# Reshaping a nanobody against an Ig-like domain from Osteoglossocephalai

A glutamine on a β-strand stood out in the binding site of this Ig-like domain-containing protein from Osteoglossocephalai, offering both its side chain and its backbone for hydrogen bonds. The binder was a 113-residue nanobody, numbered here sequentially along the chain. Every structure and effect on binding described below came from computation rather than experiment.

Target sequence: MTVEWLRPDLTQANRLVHLYEGHKDRNEAQIKSYRGRTGLFKEELQKGNTSLKLSAVQPSDEGDYKCLIQSDGDVWVI

Starting nanobody: QVQLVESGGGLVQPGRSLRLSCAASGYTISYESIAWYRQAPGKQRELVASIFILGSTGYADSVKGRFTISRDNGKNTVYLQMNSLKPEDTAVYYCNVLLNNYWGQGTQVTVSS

Computed backbone of the complex, before any changes:
């Protein structure tokens, strides 16, 4: 299961807010302003809830968010 | 203007291989999650393979072990290597940028003896 949270409203090339892949968070490609402030609710993932947890909220965090999910040969966009 | 152009399709015999390319122009796909879909006549479009930003891949059960999705960021291109082709792989193959739902025009793959 891979979960990507993205900011499609940003005009920059890197729009990655949070990546969960290989059963852990992958921070290496994340937008720098989000580092240390994002997570998923890990116990909720097995229930299909991929909600984004965002702490220390900043004004620049306001925008449009989309979630891409890859699991078992299927892909979802939420 | 964003364009996705699929290429590499053709007519091949069962058991042979093809490599499809999805080249982007007016858009950088190195920061994107990309999928290959296919549609056979009279059937719904189905997901074949996907590649996410850090290279995590997914495959439909019908193509696992035979197809490989890959990315060359330097060429702004995503590939689908199709090995051990079967007649049931006959379809138009499309690439898709998942976040923005951009589609190419498709490339025909026909597997017939």
């Amino acid at each position: 299961m891979t979960v990507e949270w993205l900011r499609p409203d940003l005009t920059q090339a890197n729009r990655l807010v949070h990546l969960y892949e290989g059963h852990k968070d992958r921070n290496e490609a994340q937008i720098k302003s989000y580092r240390g402030r994002t997570g998923l609710f890990k116990e909720e993932l097995q229930k299909g809830n991929t909600s984004l947890k965002l702490s220390a909220v900043q004004p620049s965090d306001e925008g449009d968010y989309k979630c891409l999910i890859q699991s078992d040969g299927d892909v979802w966009v939420i | 203007q964003v364009q996705l152009v699929e290429s590499g399709g053709g007519l091949v015999q069962p058991g042979r291989s093809l490599r499809l390319s999805c080249a982007a122009s007016g858009y950088t796909i190195s920061y994107e999650s990309i999928a290959w879909y296919r549609q056979a006549p009279g059937k719904q479009r189905e997901l074949v393979a996907s590649i996410f930003i850090l290279g995590s891949t997914g495959y439909a059960d019908s193509v696992k072990g035979r197809f490989t999705i890959s990315r060359d960021n330097g060429k702004n291109t995503v590939y689908l290597q199709m090995n051990s082709l079967k007649p049931e792989d006959t379809a138009v193959y499309y690439c898709n940028v998942l976040l923005n739902n951009y589609w190419g025009q498709g490339t025909q793959v026909t597997v017939s003896s």

The glutamine, target Q70, was met by S50, F52, S56 and G58 of the nanobody's CDR2. CDR1 reached target E4, A13, N14 and R15, CDR3 lay against target L6, P8, K66, L68 and V75, and framework L47 touched target D74 and V75. Each trial mutated the nanobody and was compared with the template, the best design up to that point.

## Trial 1: G58K+L99I

G58 in CDR2 made a backbone hydrogen bond to target Q70, and L99 in CDR3 packed against target L6, P8 and K66. The pair underperformed in silico and was dropped. No reliable binding mode emerged, so the cause was uncertain: a long lysine or a β-branched isoleucine could each have fitted poorly.

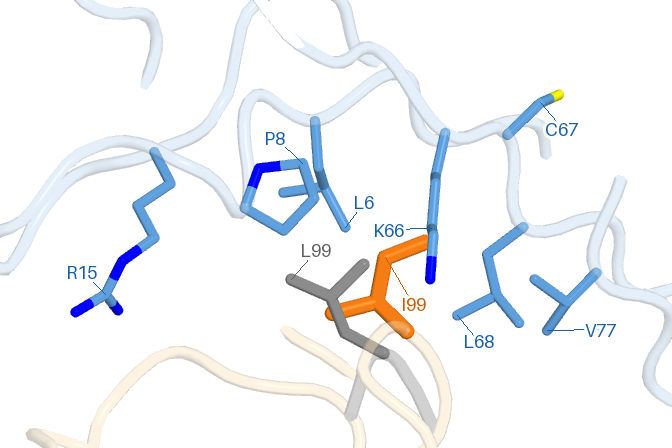
L99I near target L6, P8, K66 and L68, with the old side chain in gray, the new one in orange and target residues in blue. Only one of the repeated predictions is pictured each time, with dashes for its possible hydrogen bonds; the description keeps to bonds found in a majority of the models.

## Trial 2: Y27I+I53Y

Y27 in CDR1 only grazed target R15, while I53 in CDR2 packed on target E4 and bonded to it through the backbone. This variant was inferior by the score and was set aside. I27 found no lasting partner. Y53 kept the backbone bond but packed on target L16 instead, and nanobody L54 lost target E28. These shifts did not clearly explain the result.

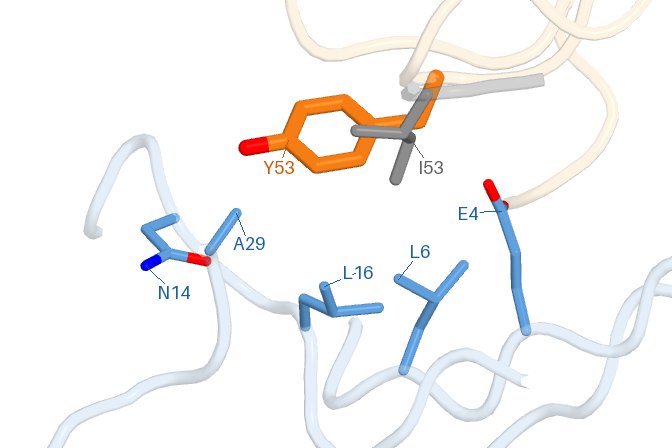
I53Y with target E4, L6 and L16.

## Trial 3: G58N

Lacking a side chain, G58 offered only its backbone bond to target Q70. Asparagine was predicted to be beneficial, and the variant became the template. N58 packed on target Q70 and G73 and hydrogen-bonded to the backbone of D72, G73 and D74. A short amide suits the exposed peptide groups of a turn, which probably outweighed nanobody F52 losing touch with target V75.

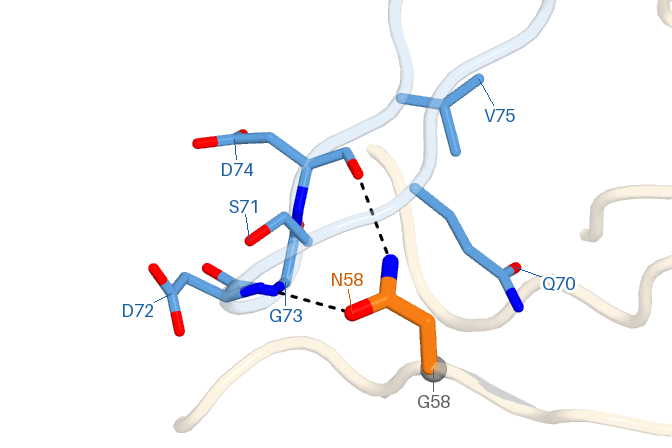
G58N beside target Q70, D72, G73 and D74.

## Trial 4: F52L+S56N

In CDR2, F52 covered target T2, E4, L68, I69 and Q70, while S56 hydrogen-bonded to T2 and Q70 and packed on E21. The calculation strongly disfavored the combination, leaving the template unchanged. L52 no longer reached I69. N56 retained packing on T2 and the backbone bond to Q70, but lost the other bonds and E21. Either loss could have outweighed a new contact between nanobody L99 and target L68.

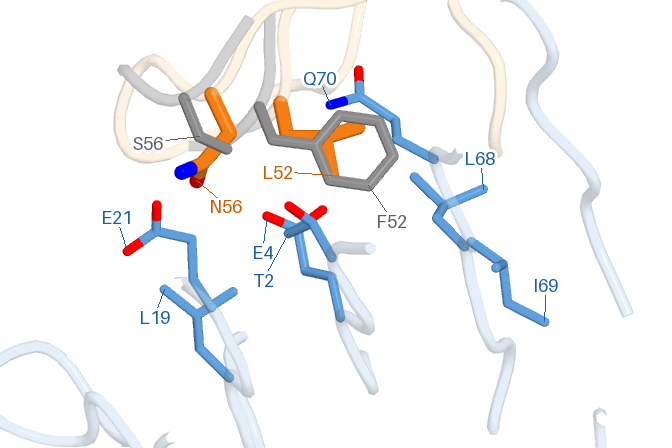
F52L+S56N with target T2, E4, E21, I69 and Q70.

## Trial 5: S50D

S50 in CDR2 formed a hydrogen bond with target Q70. Aspartate was expected to hurt badly and was not kept. The complex could not be modelled with confidence. A carboxylate is larger than a hydroxyl and costly to shield from water, so this spot may have had little tolerance for size or charge.

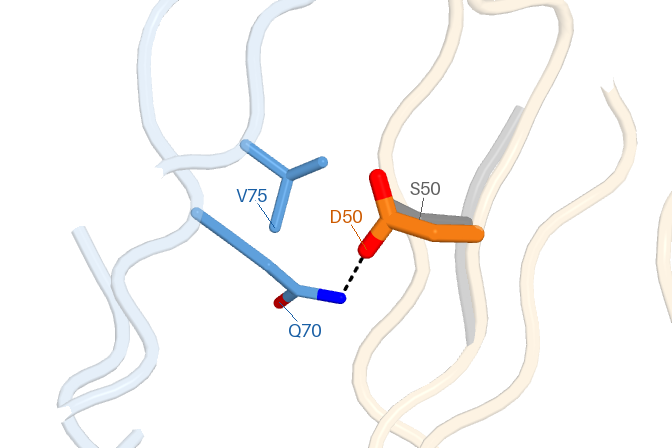
S50D next to target Q70 and V75.

## Trial 6: I53L+N100F

I53 met target E4 through packing and a backbone bond, whereas N100 in CDR3 only brushed target R15. Together the mutations outperformed the template in silico, and both were carried forward. L53 preserved the E4 contacts and added target L16, while F100 packed on target P8 and R15. Aromatic rings stack well against proline and arginine, although the gain could have come from either position.

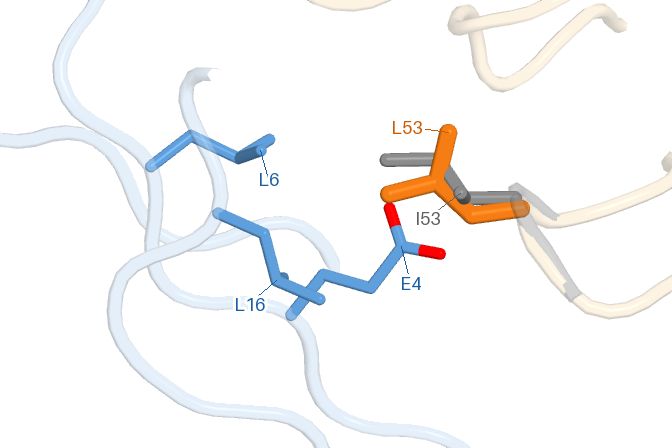
I53L among target E4, L6 and L16.

## Trial 7: S50E+L98I

S50 bonded to target Q70, and L98 in CDR3 rested on the hydrophobic pair of target L68 and V75. The variant was far inferior by the score and was discarded. It yielded no dependable structure. Glutamate may have repeated the trouble seen with aspartate at position 50, so little could be learned about I98.

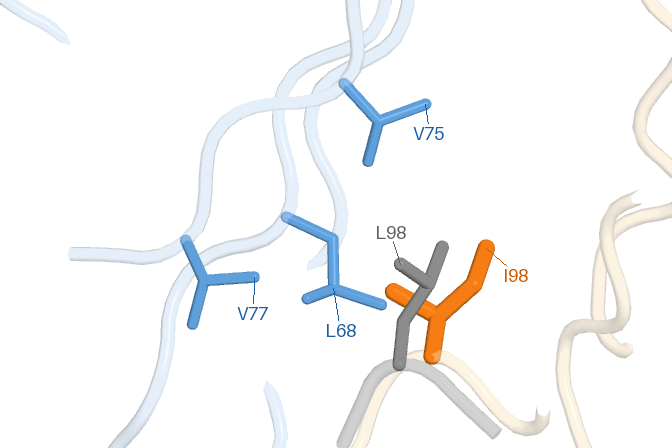
L98I facing target L68, V75 and V77.

## Trial 8: F52Y+F100Y

F52 lay across target T2, E4 and L68 through Q70, and F100 lay against target P8 and R15. Adding a hydroxyl to each ring was predicted to be strongly deleterious, and both phenylalanines stayed. The binding mode became uncertain. A hydroxyl pressed into a snug surface without a partner is costly, but the trial did not reveal which ring, if either, met that problem.

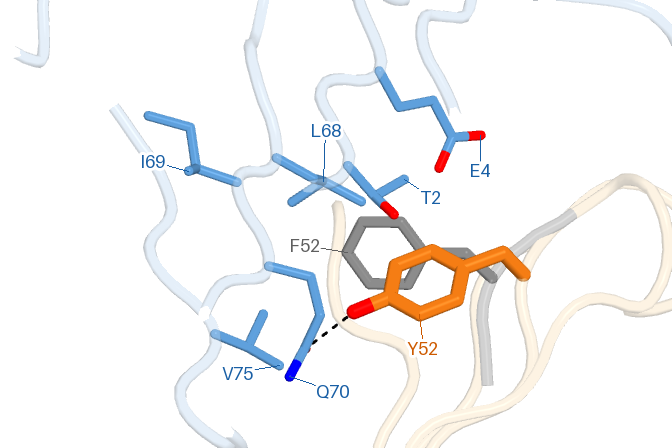
F52Y with target T2, E4, L68, I69 and Q70.

## Trial 9: Y59R

Y59 in CDR2 made only glancing contact with target G73. Arginine was predicted to be neutral and was not adopted. R59 remained just as peripheral, which probably explained the tolerance, although neighboring N58 lost its bond to the backbone of target D72.

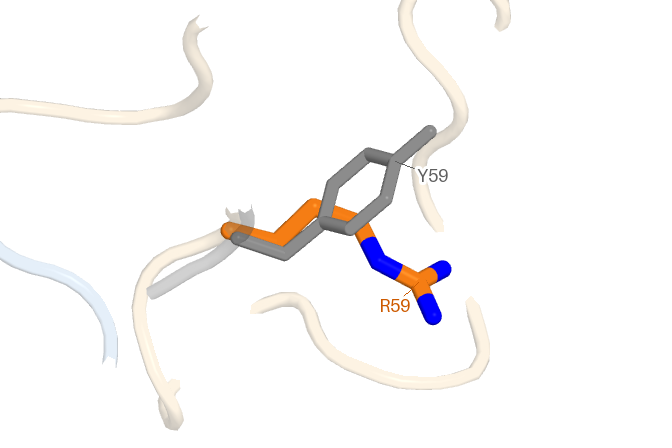
Y59R, with no target residue close enough to be drawn.

## Trial 10: Y31F+S50H

Y31 in CDR1 packed on target A13, and S50 supplied its hydrogen bond to target Q70. This pair underperformed by a wide margin in silico and was abandoned. No trustworthy complex was obtained. Since acidic replacements at position 50 had also accompanied large setbacks, crowding by histidine was a plausible cause, though F31 could not be excluded.

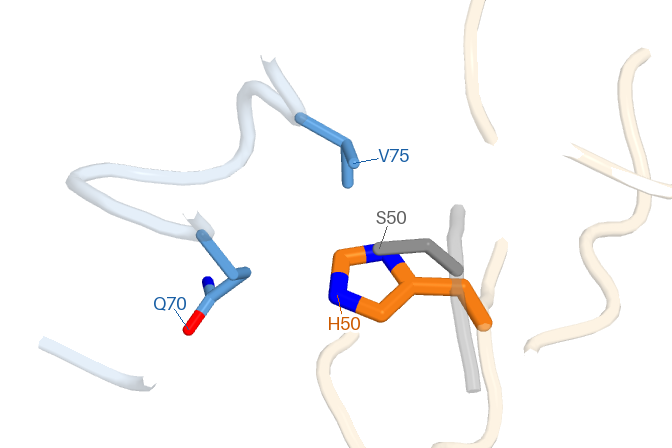
S50H beside target Q70 and V75.

## Trial 11: F52K

The ring of F52 spanned target T2, E4, L68, I69 and Q70. Lysine was heavily disfavored by the calculation, so the template stood. K52 hydrogen-bonded to T2 and packed on T2 and Q70, but gave up E4, L68 and I69. Nanobody L53 also lost E4, and S56 lost its bond to T2. New contacts from nanobody S33, L47 and S56 did not compensate, suggesting that a flexible, charged chain could not replace a broad, flat ring.

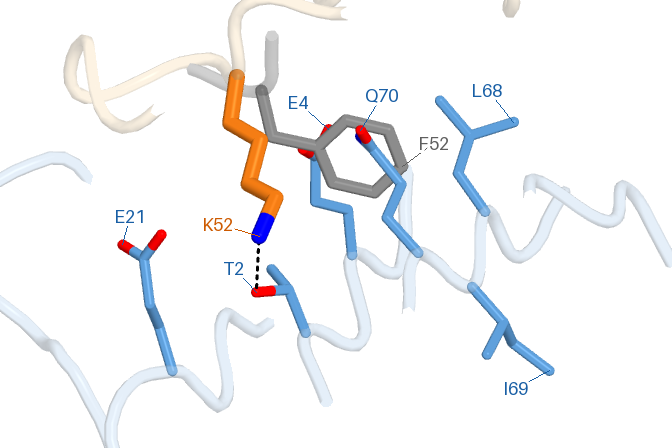
F52K with target T2, E4, L68, I69 and Q70.

## Trial 12: Y31W

Y31 leaned on target A13. Tryptophan was about level with it by the score, and tyrosine was retained. W31 touched both A13 and N14 of the target, but the extra contact, probably at an exposed edge, brought no evident advantage.

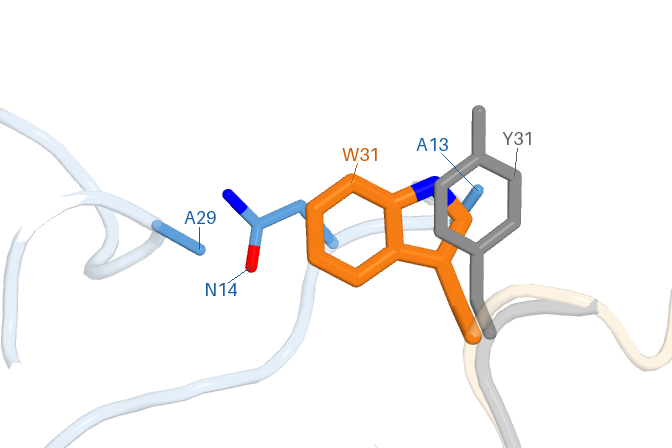
Y31W near target A13, N14 and A29.

## Trial 13: L54D+Y59R

L54 in CDR2 packed against target L19, R26 and E28, while Y59 skimmed target G73. The combination was expected to hurt severely and went no further. Its placement on the target was unreliable. Because Y59R alone had been neutral on the same template, L54D was the likely cause. Aspartate might have paired with R26, but it would also have removed a nonpolar contact with L19 and brought negative charge near E28.

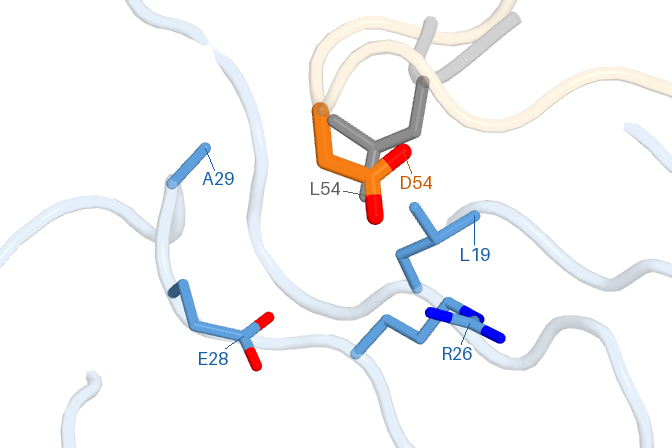
L54D among target L19, R26, E28 and A29.

## Trial 14: S33Y

S33 in CDR1 hydrogen-bonded to target E4. With tyrosine there, the design fell far below the template in silico and was rejected. No convincing binding mode remained. The bulky ring probably lacked room between the nanobody and the target's sheet.

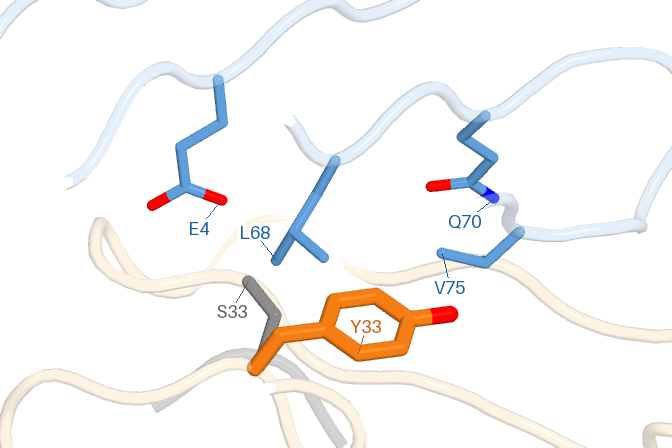
S33Y facing target E4, L68, Q70 and V75.

## Trial 15: S33A+G55D

S33 held its hydrogen bond to target E4, whereas G55 in CDR2 had no consistent partner. The calculation favored this pair, which became the template. A33 only lightly touched target E4 and L68, and D55 made no stable contact. Nanobody L53 gained target L19, and L54 exchanged target E28 for E21, while nanobody E32 lost its salt bridge to target R15.

The loop may have settled more favorably, but the contacts did not single out either mutation. The serine's hydrogen bond was dispensable here, which suggested that small size mattered more at position 33.

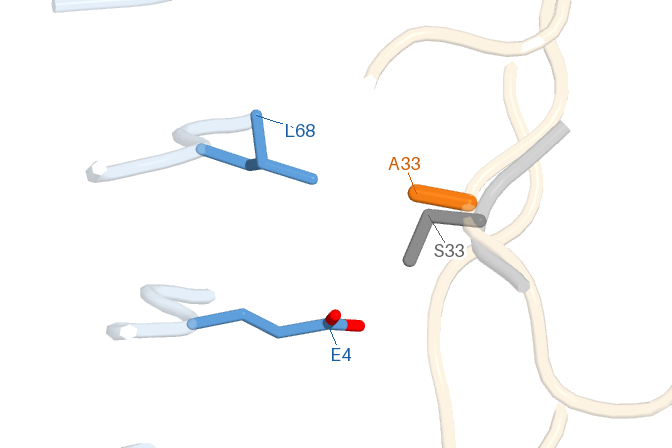
S33A next to target E4 and L68.

## Trial 16: Y27K+I51W

Y27 lay at the fringe of target R15, and I51 in CDR2 scarcely touched target Q70. These mutations were predicted to be highly deleterious and were not kept. K27 placed a positive charge near R15, W51 gained nothing, and nanobody F100 lost target P8. Repulsion was one possible cause. Another was strain from tryptophan at a position that usually faces the nanobody's core.

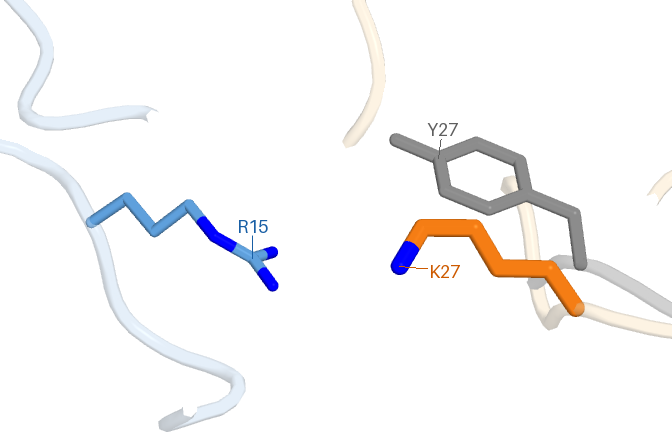
Y27K near target R15.

## Trial 17: F52L+N58H

F52 covered the target strands around E4 and Q70, and N58 bonded to the backbone of target D72 through D74. The variant was much inferior by the score, and the template was retained. The model gave no firm placement. Leucine offered less surface and histidine may have mismatched the turn, but their effects could not be separated.

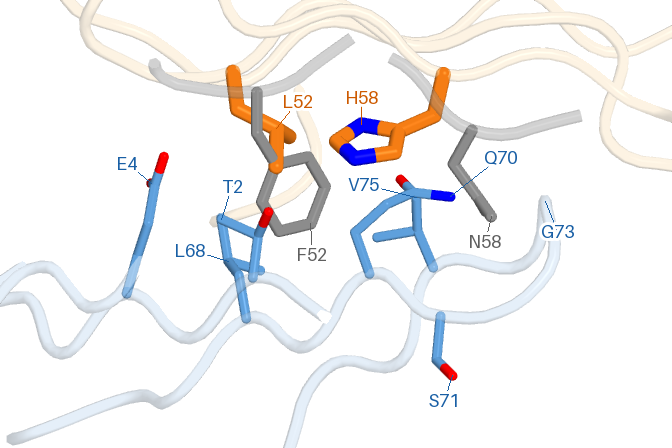
F52L+N58H with target T2, E4, L68, Q70 and G73.

## Trial 18: L53Q+L99Y

L53 packed on target L19 and made a backbone bond to E4. L99 packed on target L6, P8 and K66, with a backbone bond to K66. The pair greatly underperformed in silico and was dropped. Q53 kept its backbone bond and packed on E4 and L16 instead of L19, while Y99 retained only L6. Nanobody L54 lost target E21 and F100 lost R15, although E32 regained its salt bridge. Tyrosine may have displaced CDR3, but Q53 could also have contributed.

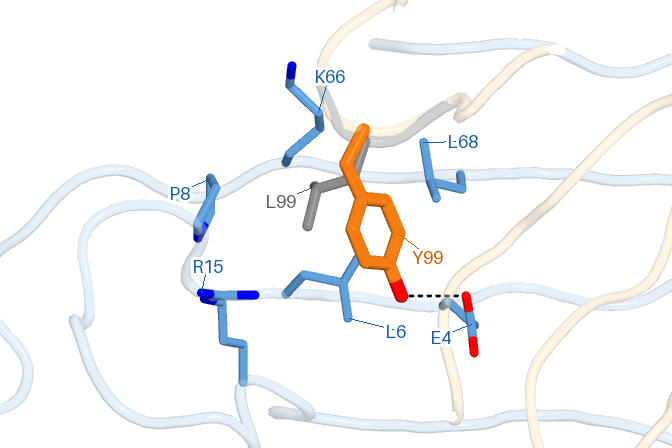
L99Y with target L6, P8, R15 and K66.

## The final design

The best design came from trial 15 and carried S33A+I53L+G55D+G58N+N100F. It was far superior to the starting nanobody by the score, and its interface was predicted with confidence.

Final nanobody: QVQLVESGGGLVQPGRSLRLSCAASGYTISYEAIAWYRQAPGKQRELVASIFLLDSTNYADSVKGRFTISRDNGKNTVYLQMNSLKPEDTAVYYCNVLLFNYWGQGTQVTVSS

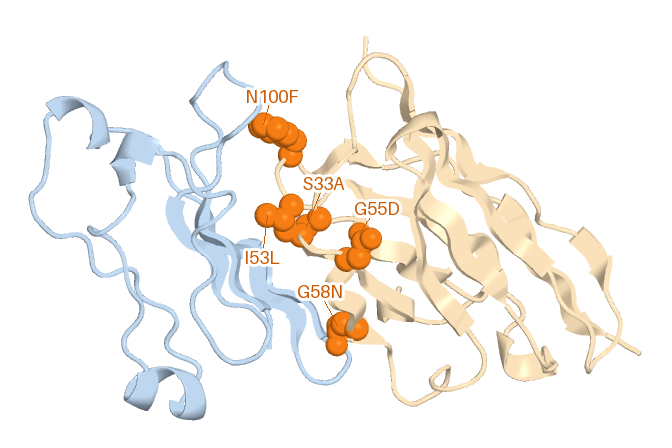
The whole final complex, with the target in pale blue, the nanobody in pale orange and side chains that differ from the start as orange spheres.

## What this target wants from a binder

The predictions favored an interface built on CDR2 around target Q70: small hydroxyl side chains at nanobody positions 50 and 56, phenylalanine at 52 across the strands, and asparagine at 58 for the backbone of target D72 through D74. The evidence was most direct for S50, F52 and N58, where single mutations were compared.

Around that center, the favored design used nonpolar side chains. Nanobody L53 and L54 met target L19, L47 and L98 met the patch around target V75, L99 met target L6, P8 and K66, and F100 met target P8 and R15. Support for these came mostly from paired mutations or modelled contacts. Position 33 appeared to need a small residue, while 31 and 59 tolerated substitution without gain.

The calculations argued against bulk at 33, larger or charged residues at 50, replacing the phenylalanine at 52 and an acid at 54. More tentatively, they discouraged tyrosine at 99 and positive charge beside target R15.